User: What is the target, and what part of it does the binder cover?

Model: It is a histidine kinase from Burkholderiales, possibly just one domain of it. The site spans strands, loops and short helical stretches, mixing hydrophobic side chains with charged ones. Every structure and binding outcome discussed here is computed, not measured.

User: Here is the target: MPILSRRLFVATLSLAALAAAPAAQANSVATKDEAVAMVKKAIAYAKANGKDKLFDEVNNKAAQFIDRDLYIYVADPAGKVLAHGANAKLVGRDLQTLKDADGKPFVLDIIKIGESNKPGWVEYRWPNPVTKQIDDKVTYVEKHDGVIYCAGVYK

And here is the starting minibinder, 68 residues long: DDFFDALIDVIIENMFDLMKIYQALQNMKDRVKEASSEDSSSSEDSEILRFLESILEIFREIFGDFQI

How do they meet?

Model: The binder's first helix runs from the target's R93, past L98 and W126, to K132 and I134. The end of its second helix lies by the target's P127, and its tail reaches in among Y71, Y73 and F106. Residues numbered up to 68 here are the binder's, and all higher numbers are the target's. This design is the baseline until another beats it.

User: What happens with I8M and M15I?

Model: The modelled interaction gets much weaker. In the baseline, I8 rests against the target's R93, and M15 against L98 and W126. The variant has no reliable placement, so its contacts are unknown. A shorter, branched isoleucine may not reach where methionine does, but either mutation could be responsible.

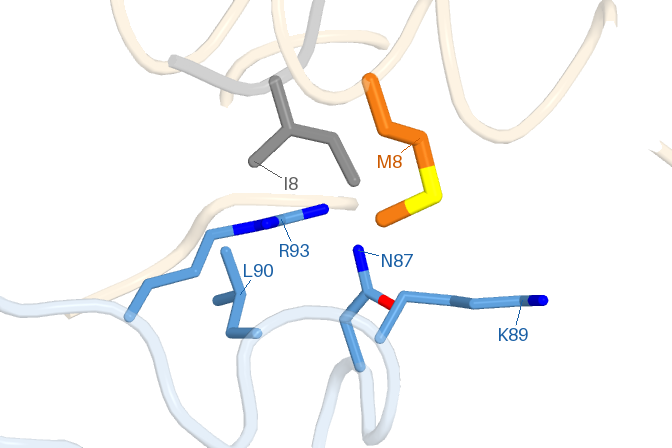
I8M near the target's L90 and R93, with the old side chain gray, the new one orange and target residues blue. Throughout, dashed lines are the polar contacts of just the one model drawn; the text goes by what most predictions agree on, which may be fewer bonds.

User: How about Q23N with F63E?

Model: This design underperforms badly in silico. Q23 touches the target's I134 and F63 lies against P127, whereas the variant cannot be positioned with confidence. Plausibly asparagine falls short, or charged glutamate is a poor partner for the nonpolar proline ring.

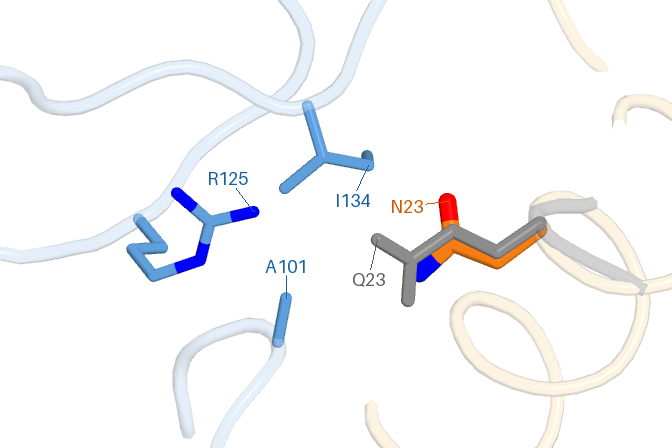
Q23N, overlaid on the baseline pose, with the target's A101, R125 and I134.

User: And F16Y, F63E and F66R?

Model: The calculation strongly disfavors them and settles on no trustworthy complex. The original phenylalanines cover the target's A101 to G103 loop, P127 and L90, respectively. Putting charges against proline and leucine probably costs hydrophobic contact. F63E appears in both this design and the previous one, but never alone.

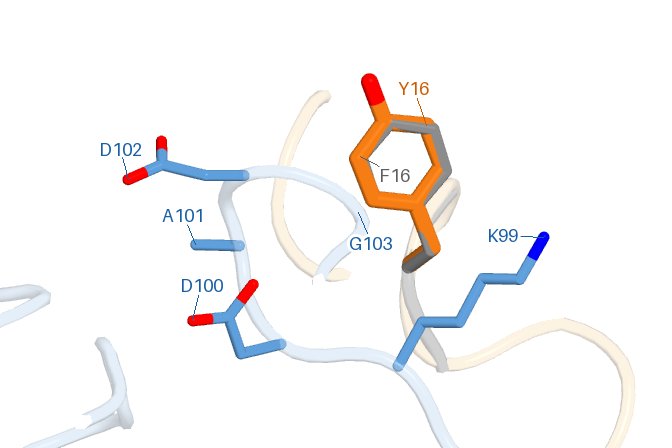
F16Y beside the target's loop from K99 to G103.

User: What do I8S, I12F and M15E do?

Model: Predicted affinity is far lower, and the binding geometry becomes uncertain. The original residues form a hydrophobic stripe on the first helix, facing the target's R93, L95, L98 and W126. Serine shrinks it, phenylalanine adds bulk and glutamate adds charge, any of which might spoil the fit.

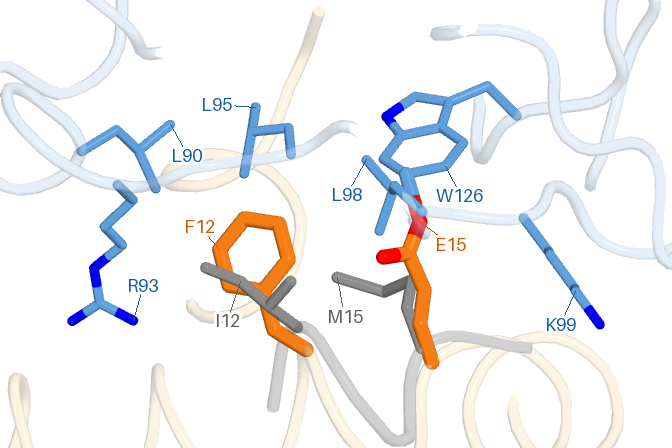
I12F and M15E with the target's R93, L95, L98 and W126.

User: What about F16Q, M19Q and Q26L?

Model: Together they are predicted to be harmless, with no clear gain, so the baseline stays. Q16 keeps the target's A101 and G103 but leaves D102. Q19 retains most of methionine's partners and hydrogen-bonds to the backbone of K99. L26 merely touches Q133, giving up hydrogen bonds to it and to the K132 backbone. Gains and losses may cancel.

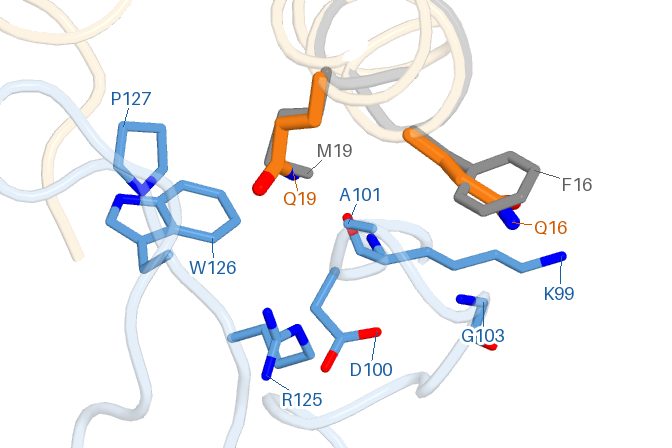
M19Q and F16Q near the target's K99, A101, G103 and W126.

User: How does R60Q with I68Q fare?

Model: The modelled interaction gets weaker. Q60 still touches the target's K132 without the like-charge pairing, which should be welcome. Q68 keeps its backbone hydrogen bonds to Y71, Y124 and K137, but loses W126 and puts a polar amide among Y73, L98 and F106. That burial is the likelier cost, despite new hydrogen bonds from the binder's F63 and Q67.

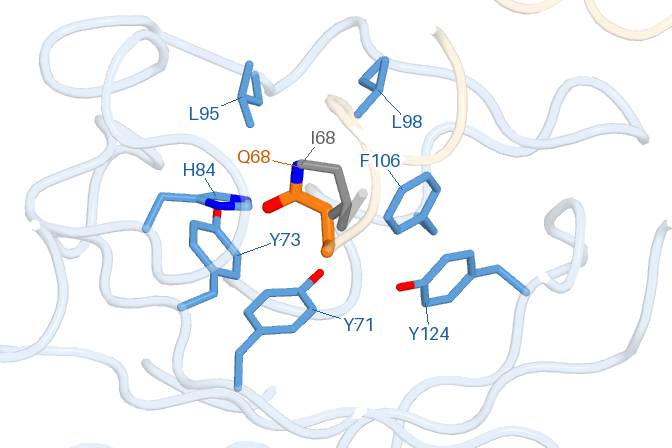
I68Q among the target's Y71, Y73, L98 and F106.

User: And D9I, Q26I and F63Y?

Model: The combination is predicted to be very harmful, leaving no dependable model of the complex. Isoleucine cannot reproduce D9's salt bridge to the target's R93, or Q26's hydrogen bonds to K132 and Q133, while tyrosine adds a hydroxyl to the ring facing P127. Since Q26L was tolerated, losing the Q26 bonds seems insufficient to explain it.

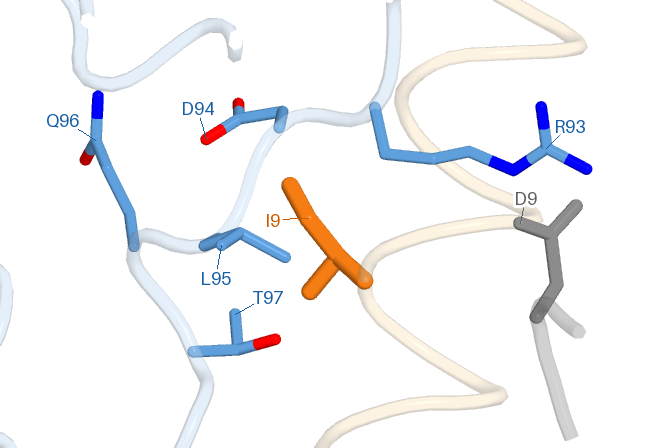
D9I, superimposed on the baseline pose, near the target's R93 and L95.

User: What comes of M19V and I68E?

Model: Predicted affinity is much lower, with no convincing docked arrangement. M19 spans the target's D100, A101, W126, P127 and I134, probably too wide a stretch for valine. Glutamate would bring a charge into the hydrophobic pocket that holds I68, where shedding water is expensive.

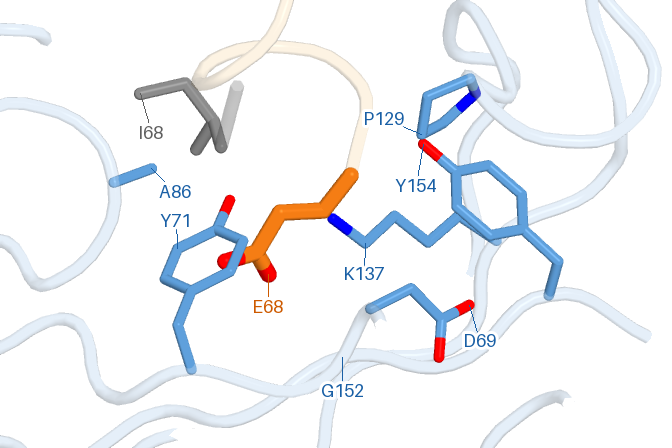
I68E, placed on the baseline pose, with the target's Y71, K137 and Y154.

User: What about Q23E, F66L and I68L?

Model: This design outperforms the baseline in silico and replaces it, so all three mutations carry forward. E23 keeps the target's I134 and adds a salt bridge to R125. Where F66 touched only L90, L66 also reaches L98 and W126, with a backbone hydrogen bond to the latter. L68 preserves isoleucine's contacts and adds L95. Both charge pairing and snugger packing could contribute, and their shares cannot be separated.

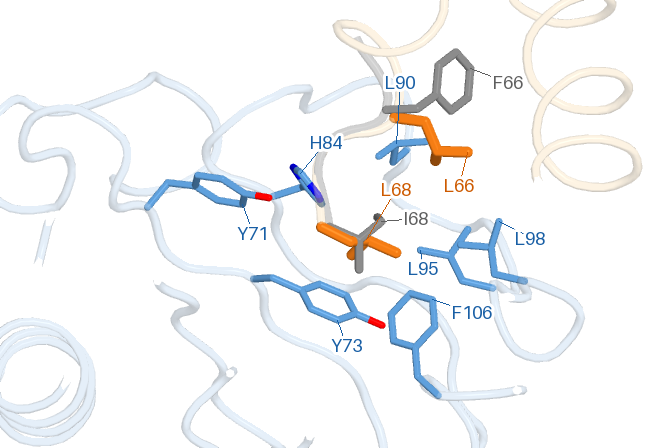
I68L and F66L with the target's Y73, L90, L95, L98 and F106.

User: From that baseline, what do R60E and L68Q do?

Model: The modelled interaction gets far weaker, and the binder's placement is unresolved. Glutamate might be expected to suit the target's K132 better than arginine, but glutamine removes the leucine nestled among Y73, L95, L98, F106 and W126. Polarity in that pocket is again a suspect, though the drop is larger than before and R60E may add to it.

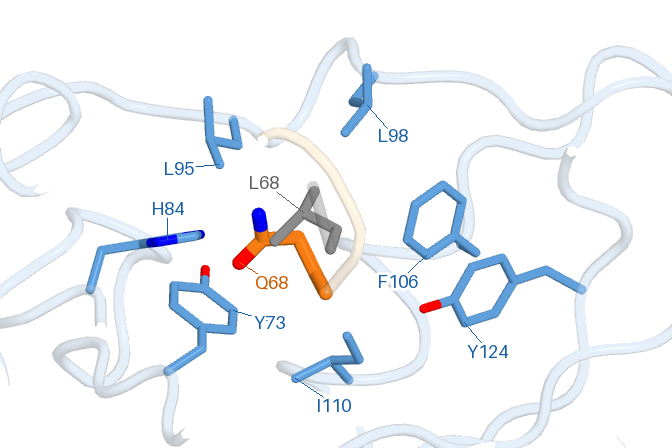
L68Q surrounded by the target's Y73, L95, L98 and F106.

User: And D5E, Y22M and E23F?

Model: They are heavily disfavored by the calculation, which finds no credible pose. D5E keeps the charge facing the target's R93 but lengthens the side chain. Methionine cannot make Y22's hydrogen bond to the K132 backbone, and phenylalanine cannot pair with R125 as E23 does. Those polar links may be what is missed.

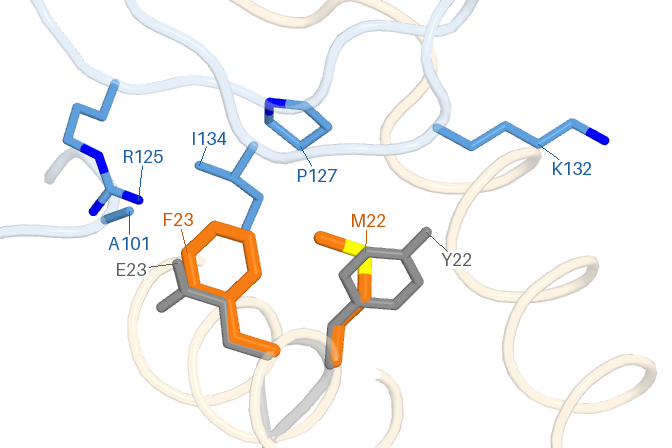
E23F and Y22M, overlaid on the baseline pose, near the target's R125, K132 and I134.

User: How do D5F, M19Q and E23L turn out?

Model: The design underperforms by a wide margin in silico, and its contacts cannot be assigned. It removes the acids that pair with the target's R93 and R125. M19Q was tolerated in earlier company, so the lost salt bridges are the more plausible cause.

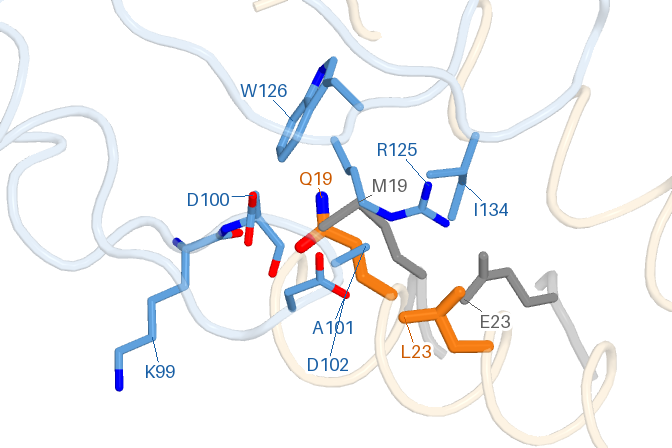
M19Q and E23L with the target's A101, R125, W126 and I134.

User: What about D5P, R60F and L68Q?

Model: Predicted affinity is lower. P5 keeps a backbone hydrogen bond to the target's R93 but loses the salt bridge. F60 spreads over P127, N128, P129 and K132, while Q68 holds its backbone bonds but loses Y73 and L95. The broader contact at 60 apparently fails to offset the losses.

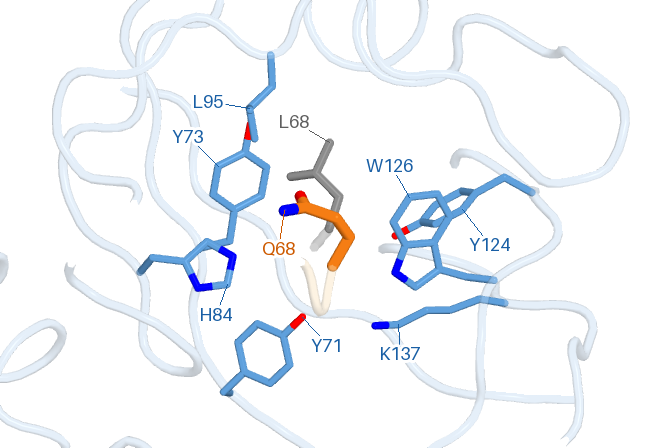
L68Q with the target's Y71, Y73, L95 and W126.

User: And F16Q with Q67P?

Model: The modelled interaction gets stronger, and both mutations join the baseline. Q16 again touches the target's A101 and G103 and lets go of D102. P67 gives up a backbone hydrogen bond to Y71 but keeps the one to H84, and its ring sits against H84 and N87 as well as Y71 and A86. Proline may also stiffen the tail in its bound shape, although neither mutation is tested alone.

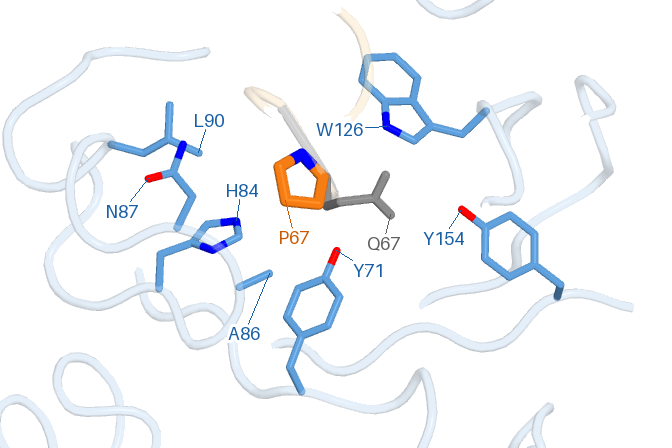
Q67P against the target's Y71, H84, A86 and N87.

User: What do S40V, S46Q and R50D do?

Model: Predicted affinity is about unchanged, and they are not kept. Position 40 is in a binder loop, and 46 and 50 are in the second helix. None makes lasting contact with the target before or after, which fits the lack of effect.

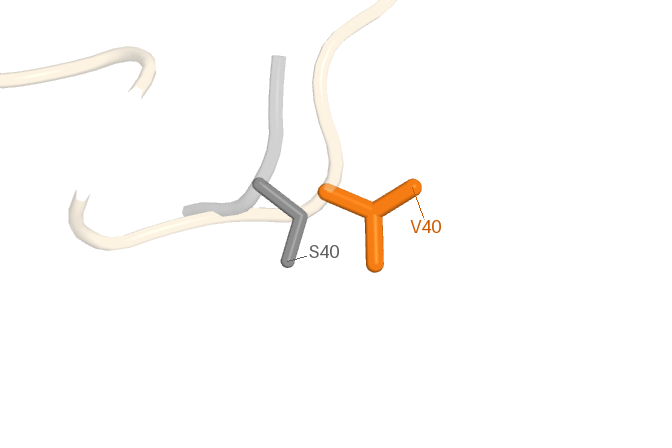
S40V, with no target residue near enough to draw.

User: And I8F with D65E?

Model: The calculation neither favors nor disfavors the pair, so the baseline stands. F8 adds the target's K89 to its contacts with L90 and R93. E65 keeps its backbone hydrogen bond to N87 and gains a salt bridge to K89. However, the binder's F4 loses its contact with K89 and D9 its salt bridge to R93, which looks like an even trade.

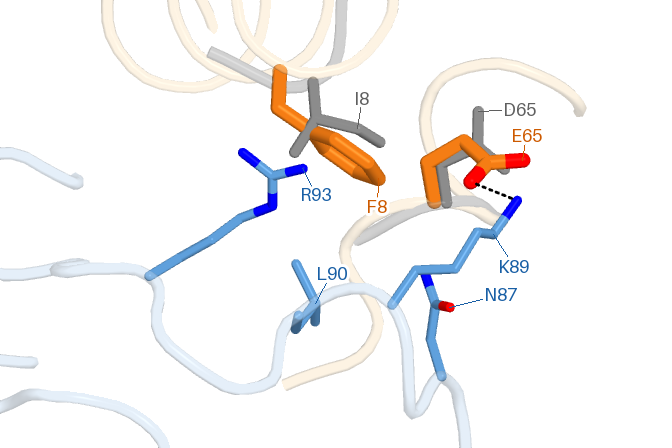
I8F and D65E near the target's N87, K89, L90 and R93.

User: Which design is best overall?

Model: The one carrying F16Q, Q23E, F66L, Q67P and I68L. Its predicted affinity is far higher than the starting design's, and its interface is modelled with confidence.

Its sequence is: DDFFDALIDVIIENMQDLMKIYEALQNMKDRVKEASSEDSSSSEDSEILRFLESILEIFREIFGDLPL

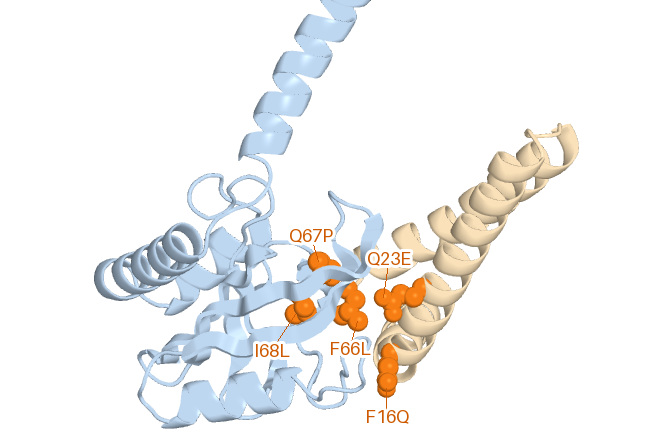
The final complex, with the target pale blue, the binder pale orange and side chains that differ from the start as orange spheres.

User: So what does this target want from a binder?

Model: The predictions favor a tail that fits the target's hydrophobic pocket. That means leucine at binder position 66 against L90, L98 and W126, proline at 67 against Y71 and H84, and leucine at 68 by Y73, L95 and F106, with backbone hydrogen bonds holding them in place.

Along the first helix, they favor hydrophobic residues at 8, 12 and 15, and a long side chain at 19, covering the target from L90 to P127. Glutamine serves at 16. Acids at 5 and 9 meet the target's R93, glutamate at 23 meets R125, and Y22 and Q26 hydrogen-bond to the K132 backbone. On the second helix, F63 covers the target's P127.

The predictions argue against a polar or charged residue at 68, since every such design does worse. Charges at 15, 63 or 66, and loss of the acids facing the target's arginines, also accompany poorer results. Because mutations always come in groups, these preferences are inferences about each position.